Mutations in a minibinder designed against ribosome maturation factor RimM

The binder covered a broad surface of bacterial ribosome maturation factor RimM, running from the N-terminal strands, past an exposed strand edge in the middle of the chain, to a hydrophobic patch near the C-terminus. All structures were computed, and every effect on binding came from a calculation on the interface, with nothing measured experimentally.

Target sequence: MTKYISVGKILNFHGIQGEARVGYSKNQQDFFLSLNKVFVKKDNEYLPLNIISVRPNKNVLIVRFEGINSINDIIPYKGSLLFVEETVVRESLDEDEFLIDELVGLNVYDNDNGDKLGFVIGVSNNGASDLISIKTNSKKVCLVPFVKAIVPVVDIKNKKIMINNLEGLLE

Starting binder sequence: MSEREREQRALDEWFEKVKRRYEEADPADERGRRRLKRYLDAVEETRRAFAASEENPEGAELDQWRRL

Here is the predicted structure of the unmutated complex.
Amino acid sequence: MTKYISVGKILNFHGIQGEARVGYSKNQQDFFLSLNKVFVKKDNEYLPLNIISVRPNKNVLIVRFEGINSINDIIPYKGSLLFVEETVVRESLDEDEFLIDELVGLNVYDNDNGDKLGFVIGVSNNGASDLISIKTNSKKVCLVPFVKAIVPVVDIKNKKIMINNLEGLLE
Amino acid sequence: MSEREREQRALDEWFEKVKRRYEEADPADERGRRRLKRYLDAVEETRRAFAASEENPEGAELDQWRRL
């Protein structure tokens, strides 16, 4: 089953000739600018929309889609999420970038002694830096900053992360 | 309490825990103190960036991956 990842949202029309104002993740503009096709979800199906042009405009992208030539063609899409296939995202990720789905469920180990500390149950989004939620061995949930000084190793292949748990800061 | 407020409190608690350990660390253990200082600086930087950021409810639907 093909998995789709949301990467944009049609916010409104732009002008009368079929351009759309598209919202995107602030850290992922270059990724969106590289796309030539996205999908909209309708009736549990993902329907392709080919991108003819895309340009930044302040805090949005202005996008023209193949076959969408008037404001009347865009209005029905207002509020629609724009998706890409997961493989497109995976091919674009740097080594220090990870899908949220890949982080959730990872086992957590102490970087100094190798002891298992718990597992990742979620990722919070705070805009500038992220917190990961770890369910500890004592069944508590700890919010941990997702930064290299605290999380020096993320190993998706072996389903683990290593945390600098300085003298039991995670309990 | 909102999710954002809960996250800010968690960062504040992390900062205070690490700060206390740094202040209590043996001054003769220079390697240990430098490690704690790097950790403290990272937590403080995260805490300041979080406080300066704006909530973006629509961004949660669009942010599907994280940079370490």

The 68-residue binder laid its first two helices across target Leu131, Leu143, Pro145, Leu166 and Leu169. Its third helix met target Gly8, Lys9 and Tyr24, and its tail paired with the target backbone at Asp96, Phe98 and Ile100. Each design was made from, and compared with, the best so far, called the incumbent. Below, mutated residues belong to the binder and their contact partners to the target.

The first design combined Ser53 to Pro, at a loop position grazing Ala128, with Arg66 to Ile, in the tail strand against Val123 and Phe146. It ranked about the same, and the starting design stayed. Pro53 made no lasting contact, while Ile66 kept the backbone pairing with Phe98 and added Ile100, Leu103 and Asp130. The extra packing brought no net benefit in this combination.

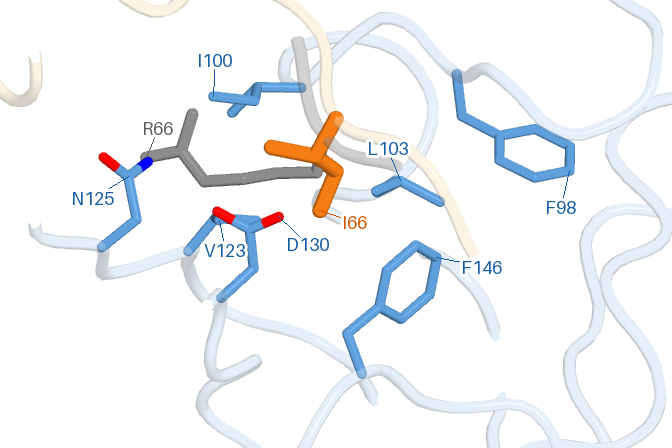
Arg66 to Ile, with the old side chain in gray, the new one in orange, and target residues including Phe98, Ile100 and Phe146 in blue. Throughout, dashed lines are the polar contacts of just the one model drawn; the discussion ignores those that don't recur across predictions.

The next design carried Glu3 to Arg, Leu62 to Ile, Gln64 to Arg and Arg66 to Ala. Glu3 had no stable partner, Leu62 lay on Gly8 and Tyr24, Gln64 hydrogen-bonded to Ser6, and Arg66 touched Val123 and Phe146. Predicted binding was stronger, and this became the incumbent. Arg3 brushed Val123 and Ser124, Ile62 added Val7, and Arg64 and Ala66 preserved the backbone pairing. The tail backbone also gained hydrogen bonds to target Asn125 and Asp130, suggesting a closer fit, though no single mutation could be credited.

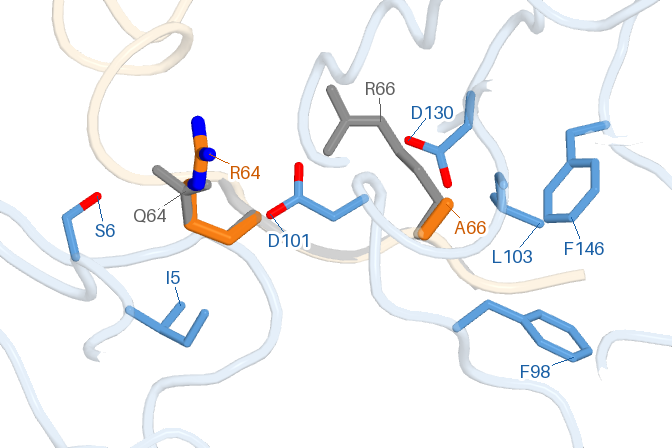
Arg66 to Ala and Gln64 to Arg, with target Ile5, Ser6, Phe98, Asp130 and Phe146.

Leu11 to Ser and Ala42 to Glu altered a first-helix residue resting on Leu131 and a second-helix residue close to Val147 and Ala149. The design ranked far worse. Ser11 scarcely reached Leu131, and Glu42 lay against Ala149. Lost hydrophobic cover, a charge placed on a nonpolar surface, or both could have been responsible.

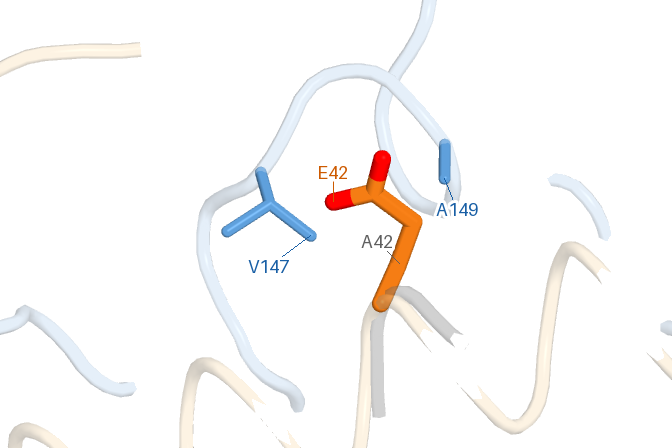
Ala42 to Glu beside target Val147 and Ala149.

Glu61 to Tyr replaced a third-helix residue that formed a salt bridge with Lys9, touched Leu81 and bonded through its backbone to Ser6. The design was predicted to bind worse. Tyr61 met Lys26 and Asn59 instead, and binder Asp63 lost its contacts with target Ser25 and Asn125. The ring's new partners apparently did not make up for the charge pair and the disturbed loop.

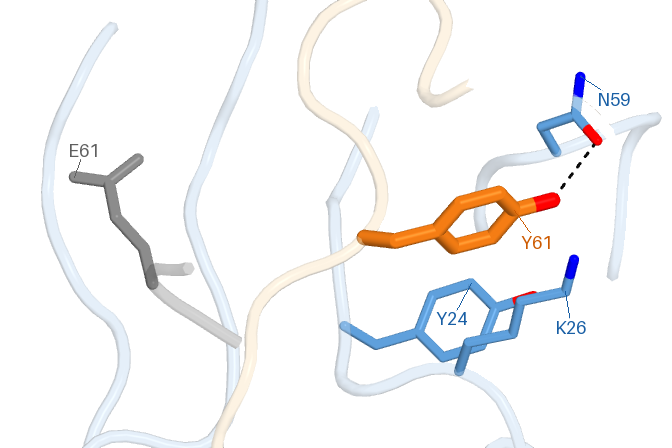
Glu61 to Tyr near target Tyr24, Lys26 and Asn59, with the old binder laid onto the new pose.

Leu36 to Ser, at a second-helix contact with Leu166, came with Asn56 to Met, in a loop skimming Tyr24. Predicted binding was much weaker. Met56 settled against Tyr24 and Lys26, but Ser36 hardly touched Leu166. Uncovering that leucine was a plausible cause, although the mutations were not separated.

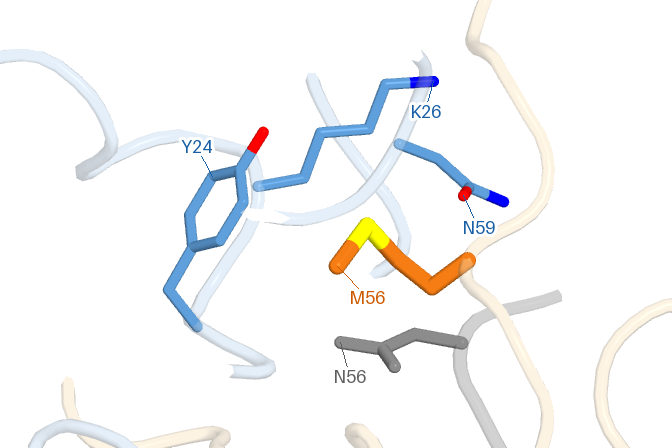
Asn56 to Met with target Tyr24, Lys26 and Asn59.

Another design joined Trp14 to Val, Val18 to Ile, Glu61 to Ile and Leu68 to Ser. In the first helix, Trp14 bonded to the Leu143 backbone and covered Val144, Pro145, Leu169 and Leu170, while Val18 touched Leu169. Glu61 paired with Lys9, and the terminal Leu68 sat among Phe98, Phe146 and Val151. This design ranked far worse. Ile18 retained its contact, but Val14 and Ile61 were nearly detached, and Ser68 kept only Phe146 and the backbone bond to Asp96. Stripping large nonpolar side chains from both ends of the interface probably contributed.

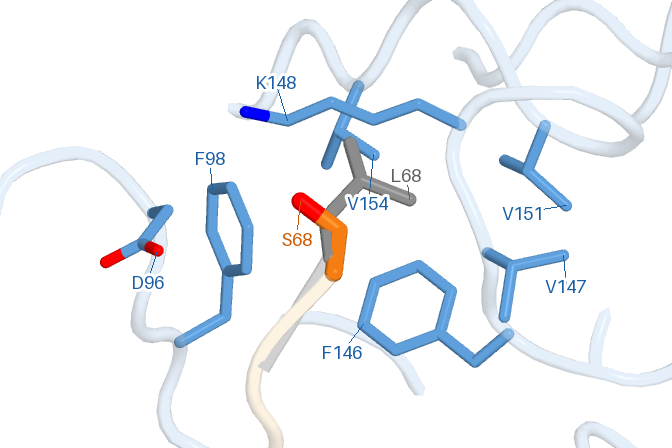
Leu68 to Ser among target Asp96, Phe98, Phe146 and Val151.

Phe50 to His changed a second-helix residue lying on Asn126, and the accompanying Ile62 to Phe changed one on Val7, Gly8 and Tyr24. The pair ranked better and was carried forward. His50 only skirted Asn126, Ser129 and Leu131, whereas Phe62 spread over Ser6 through Lys9, Gly23 through Ser25, and Leu81. A flat ring may suit the surface left open by the glycines, but the gain could also have come from removing phenylalanine from beside a polar loop.

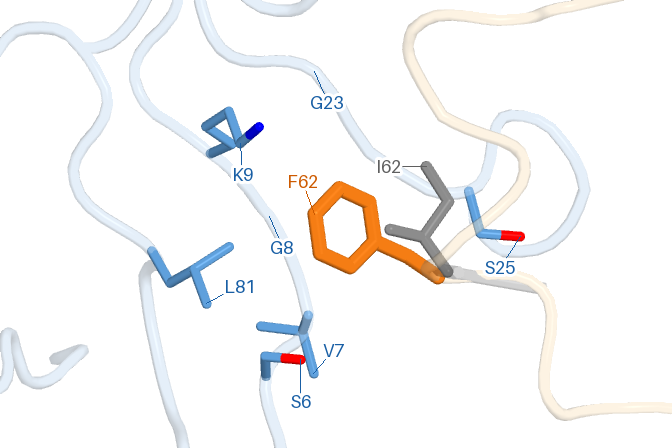
Ile62 to Phe with target Val7, Gly8, Lys9, Gly23 and Leu81.

Tyr39 to Val shortened a second-helix side chain that touched Ile150, Leu166 and Leu169 and hydrogen-bonded to the Asn164 backbone. Predicted binding was stronger, making this the incumbent. Val39 rested on Ala149 and Ile150, while binder Arg3 gained a bond to the target Asn125 backbone and binder Leu11 reached target Pro145. The compact side chain may have let the helices seat better, outweighing the lost hydrogen bond.

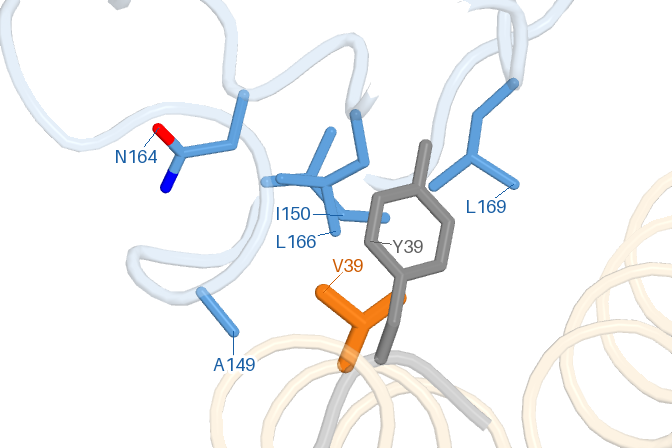
Tyr39 to Val with target Ala149, Ile150, Asn164, Leu166 and Leu169.

Phe62 to Ile then removed the ring lying across Gly8, Gly23 and their neighbours. The ranking hardly moved, and Phe62 was retained. Ile62 touched just Val7, Gly8 and Tyr24, so the ring's wider footprint seemed dispensable in this background.

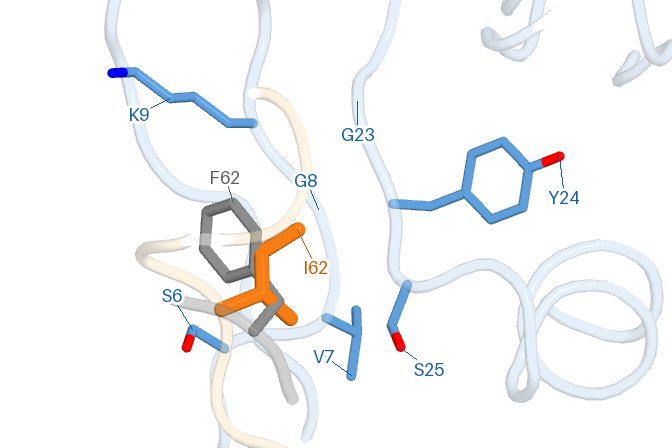
Phe62 to Ile with target Val7, Gly8, Gly23 and Tyr24.

Arg35 to Glu, Glu58 to Arg, Glu61 to Lys and Phe62 to Leu were made together. Arg35, in the second helix, formed a salt bridge with Asp112, and Glu61 formed one with Lys9. Glu58 touched target Leu11, and Phe62 covered the Gly8 surface. The design was predicted to bind far worse. Both salt bridges disappeared, Arg58 moved to Val60, and Leu62 kept Val7, Gly8 and Tyr24. Since isoleucine had been tolerated with that same footprint, the charge reversals were the likelier cause.

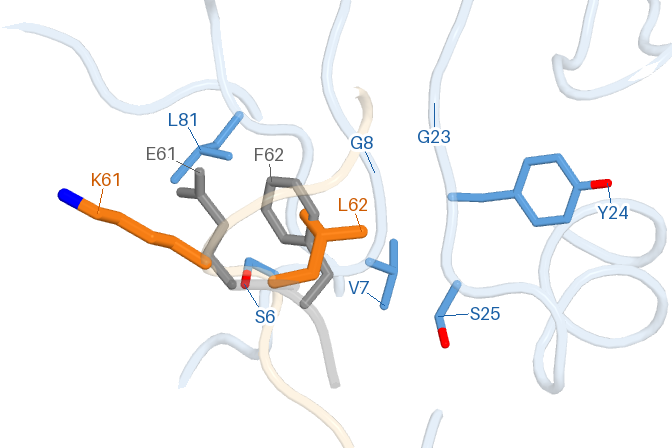
Phe62 to Leu and Glu61 to Lys near target Ser6, Gly8, Tyr24 and Leu81.

Leu68 to Gln put a polar group where leucine had touched Phe98, Phe146, Val147, Lys148 and Val151. Predicted binding was essentially unchanged, and the incumbent stood. Gln68 held the Asp96 backbone pairing and much of the packing, and it bonded to the Val151 backbone. That bond may have offset the loss of nonpolar surface.

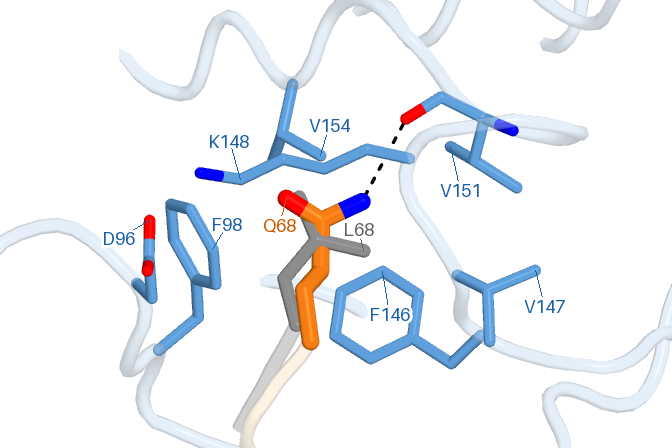
Leu68 to Gln with target Asp96, Phe98, Phe146, Lys148 and Val151.

The following design comprised Arg3 to Gly, Glu7 to His, Arg35 to His and Glu58 to Phe. Arg3 and Glu7 had hydrogen-bonded to Ser124, Arg35 had paired with Asp112, and Glu58 had touched target Leu11. It ranked about level with the incumbent and was not kept. The Gly3 backbone bonded to Asn126, His7 bonded to Ser129, His35 touched Asn164, and Phe58 added Gly23 and Tyr24. These contacts may have compensated for the missing salt bridge.

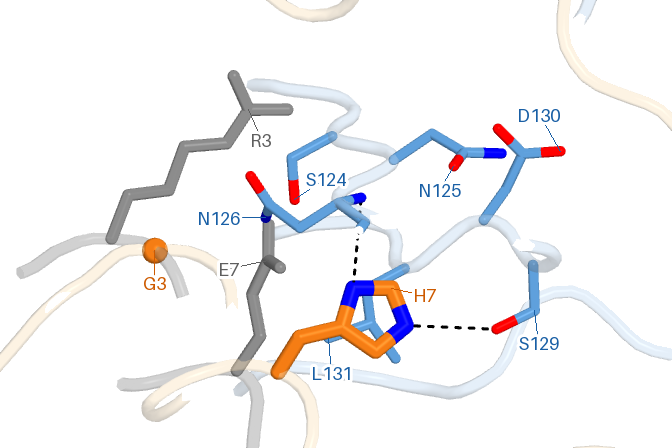
Glu7 to His and Arg3 to Gly beside target Ser124, Asn126, Ser129 and Leu131.

His50 to Asn exchanged a residue resting on Ser129. The prediction showed no appreciable difference, so His50 stayed. Asn50 only grazed Ala128 and Ser129, suggesting that either polar side chain was acceptable beside this loop.

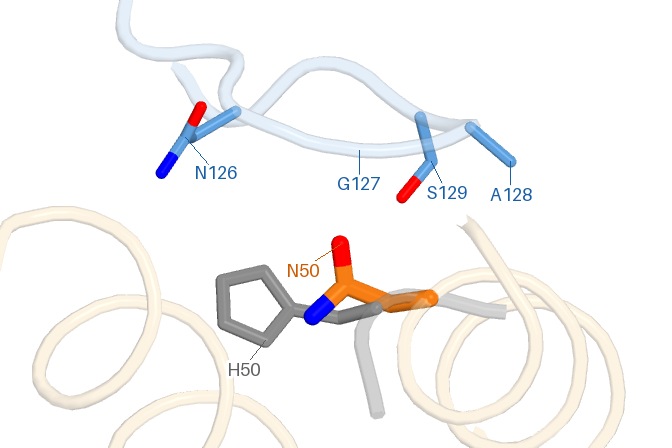
His50 to Asn beside target Asn126, Gly127, Ala128 and Ser129.

Trp14 to Phe was combined with Arg21 to Lys, Ala42 to Phe and Gly59 to Ala. Trp14 filled the hydrophobic patch and bonded to the Leu143 backbone, Arg21 bonded to the Leu166 backbone, Ala42 touched Val147, and Gly59 lay near Tyr24 and Ser25. Predicted binding was far weaker. Phe14, lacking the indole NH, lost the hydrogen bond and kept only Val144 and Leu169. Lys21 bonded to the Glu167 backbone, Phe42 added Ala149, and Ala59 had no persistent partner. Losing tryptophan was a likely cause, though bulk at position 42 could also have shifted the helices.

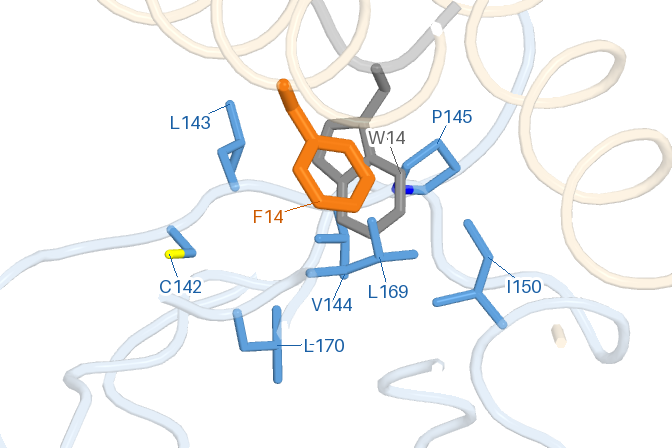
Trp14 to Phe with target Leu143, Val144, Pro145, Ile150, Leu169 and Leu170.

Arg6 to Phe changed a first-helix residue in marginal contact with Leu143. The design ranked about the same and was set aside. Phe6 did pack against Leu143, but the contact may have been too peripheral to matter.

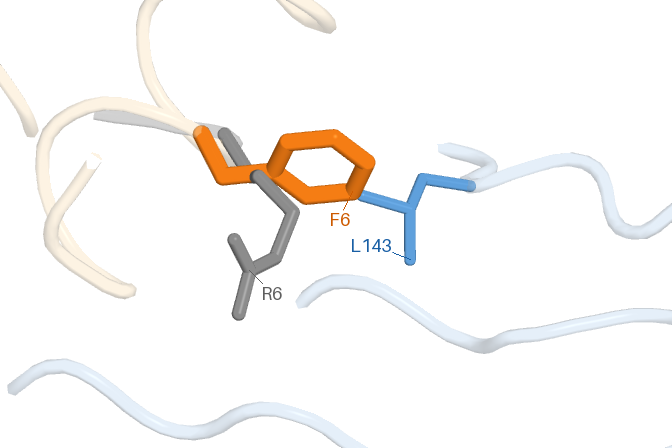
Arg6 to Phe next to target Leu143.

Arg35 to Glu was next paired with Asp63 to Asn. Arg35 had engaged Asp112, Asn164 and Leu166, and the loop residue Asp63 had hydrogen-bonded to Ser25 and Asn27. The result ranked worse. Glu35 kept only a bond to Asn164, while Asn63 held Ser25 and traded Asn27 for the Asn125 backbone. Both designs containing Glu35 had fallen behind, consistent with an acid being unfavorable near Asp112, although neither isolated it.

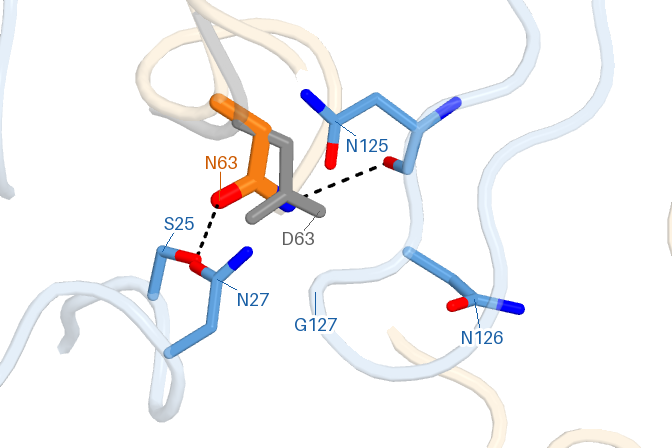
Asp63 to Asn with target Ser25, Asn27 and Asn125.

Ser53 to Asn lengthened a loop residue that just reached Asn126. Predicted binding stayed about level, and the incumbent remained. Asn53 bonded to the Asn126 backbone and touched Ala128, but such a bond may do little more than replace one to water.

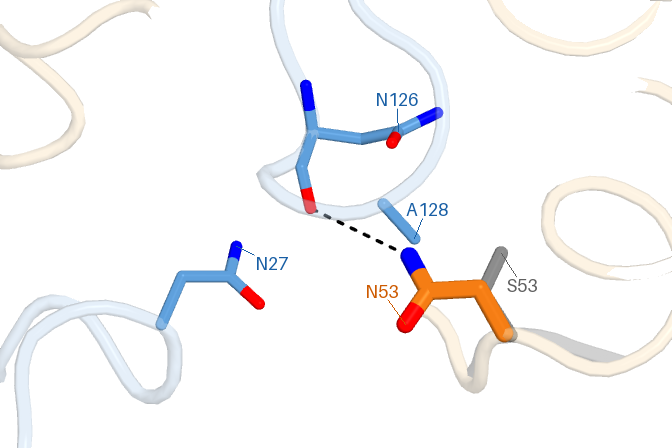
Ser53 to Asn with target Asn27, Asn126 and Ala128.

A further design carried Thr46 to Asn, Ser53 to Gly, Phe62 to Met and Arg64 to Ser. Thr46, in the second helix, touched Ser129, Ser53 lay near Asn126, Phe62 covered the Gly8 surface, and Arg64 engaged Ile5 and Ser6. It ranked much worse. Asn46 bonded to Ser129, Gly53 made no regular contact, Met62 lost Ser6, Val7 and Leu81, and Ser64 lost Ile5 but kept its backbone pairing. Thinner packing on the target's first strand, perhaps with a looser binder loop, could explain the drop.

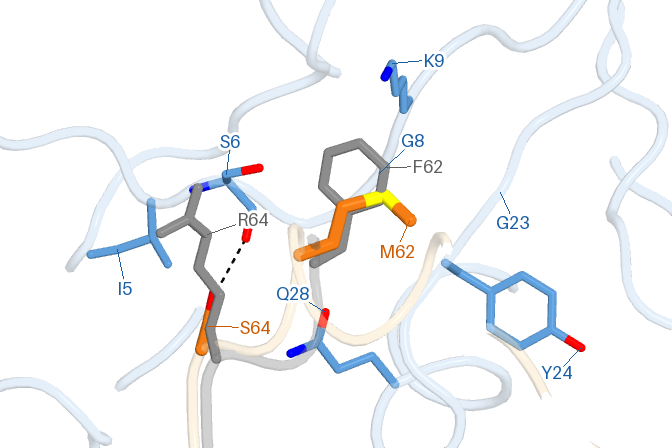
Phe62 to Met and Arg64 to Ser with target Ile5, Ser6, Gly8, Gly23 and Tyr24.

Ala49 to Val enlarged a second-helix residue lying on Ala128. The ranking was much the same, and the mutation was not kept. Val49 still touched only Ala128, so its extra methyl groups apparently found nothing more to cover.

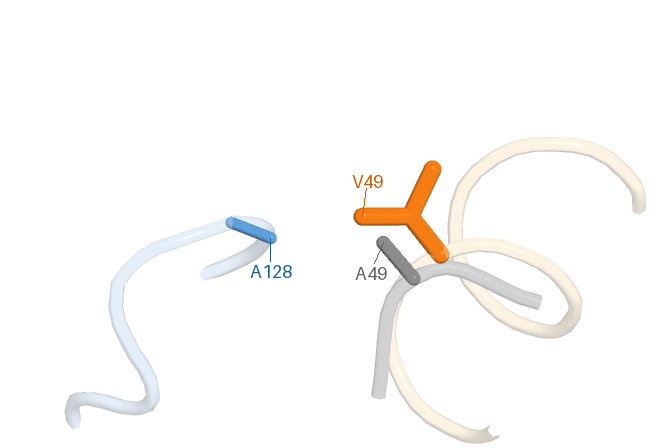
Ala49 to Val against target Ala128.

The best design overall was the incumbent established by Tyr39 to Val, which also carried Glu3 to Arg, Phe50 to His, Leu62 to Phe (by way of Ile), Gln64 to Arg and Arg66 to Ala. It ranked far better than the start, and its interface was predicted with confidence.

Final binder sequence: MSRREREQRALDEWFEKVKRRYEEADPADERGRRRLKRVLDAVEETRRAHAASEENPEGAEFDRWARL

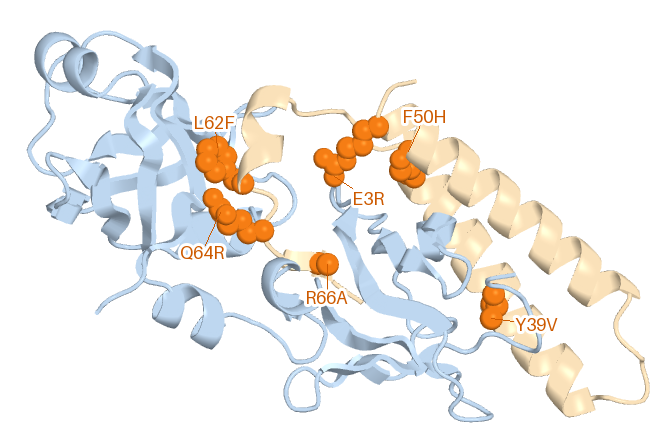
The final complex, with the target in pale blue, the binder in pale orange, and side chains that differ from the start as orange spheres.

Taken together, the predictions favored a binder that covered the target's hydrophobic surface with Trp14, Leu11 and Leu36. Every design replacing one of these ranked far worse, though always alongside other mutations. The only gain traced to a single mutation came from a compact nonpolar valine in place of tyrosine at binder position 39, against target Ala149 and Ile150. At the other end, the favored tail paired its backbone with target Asp96, Phe98 and Ile100, with Arg64 on target Ile5, the unvaried Trp65 among target Phe31, Val89 and Leu93, and a small Ala66. Binder position 62 accepted Phe or Ile, position 68 Leu or Gln, and position 50 His or Asn.

The predictions also favored keeping binder Glu61 opposite target Lys9, and they argued less directly against an acid at binder position 35 and a charged or bulky residue at 42. Added contacts or bulk at binder positions 6, 49 and 53 brought no predicted benefit.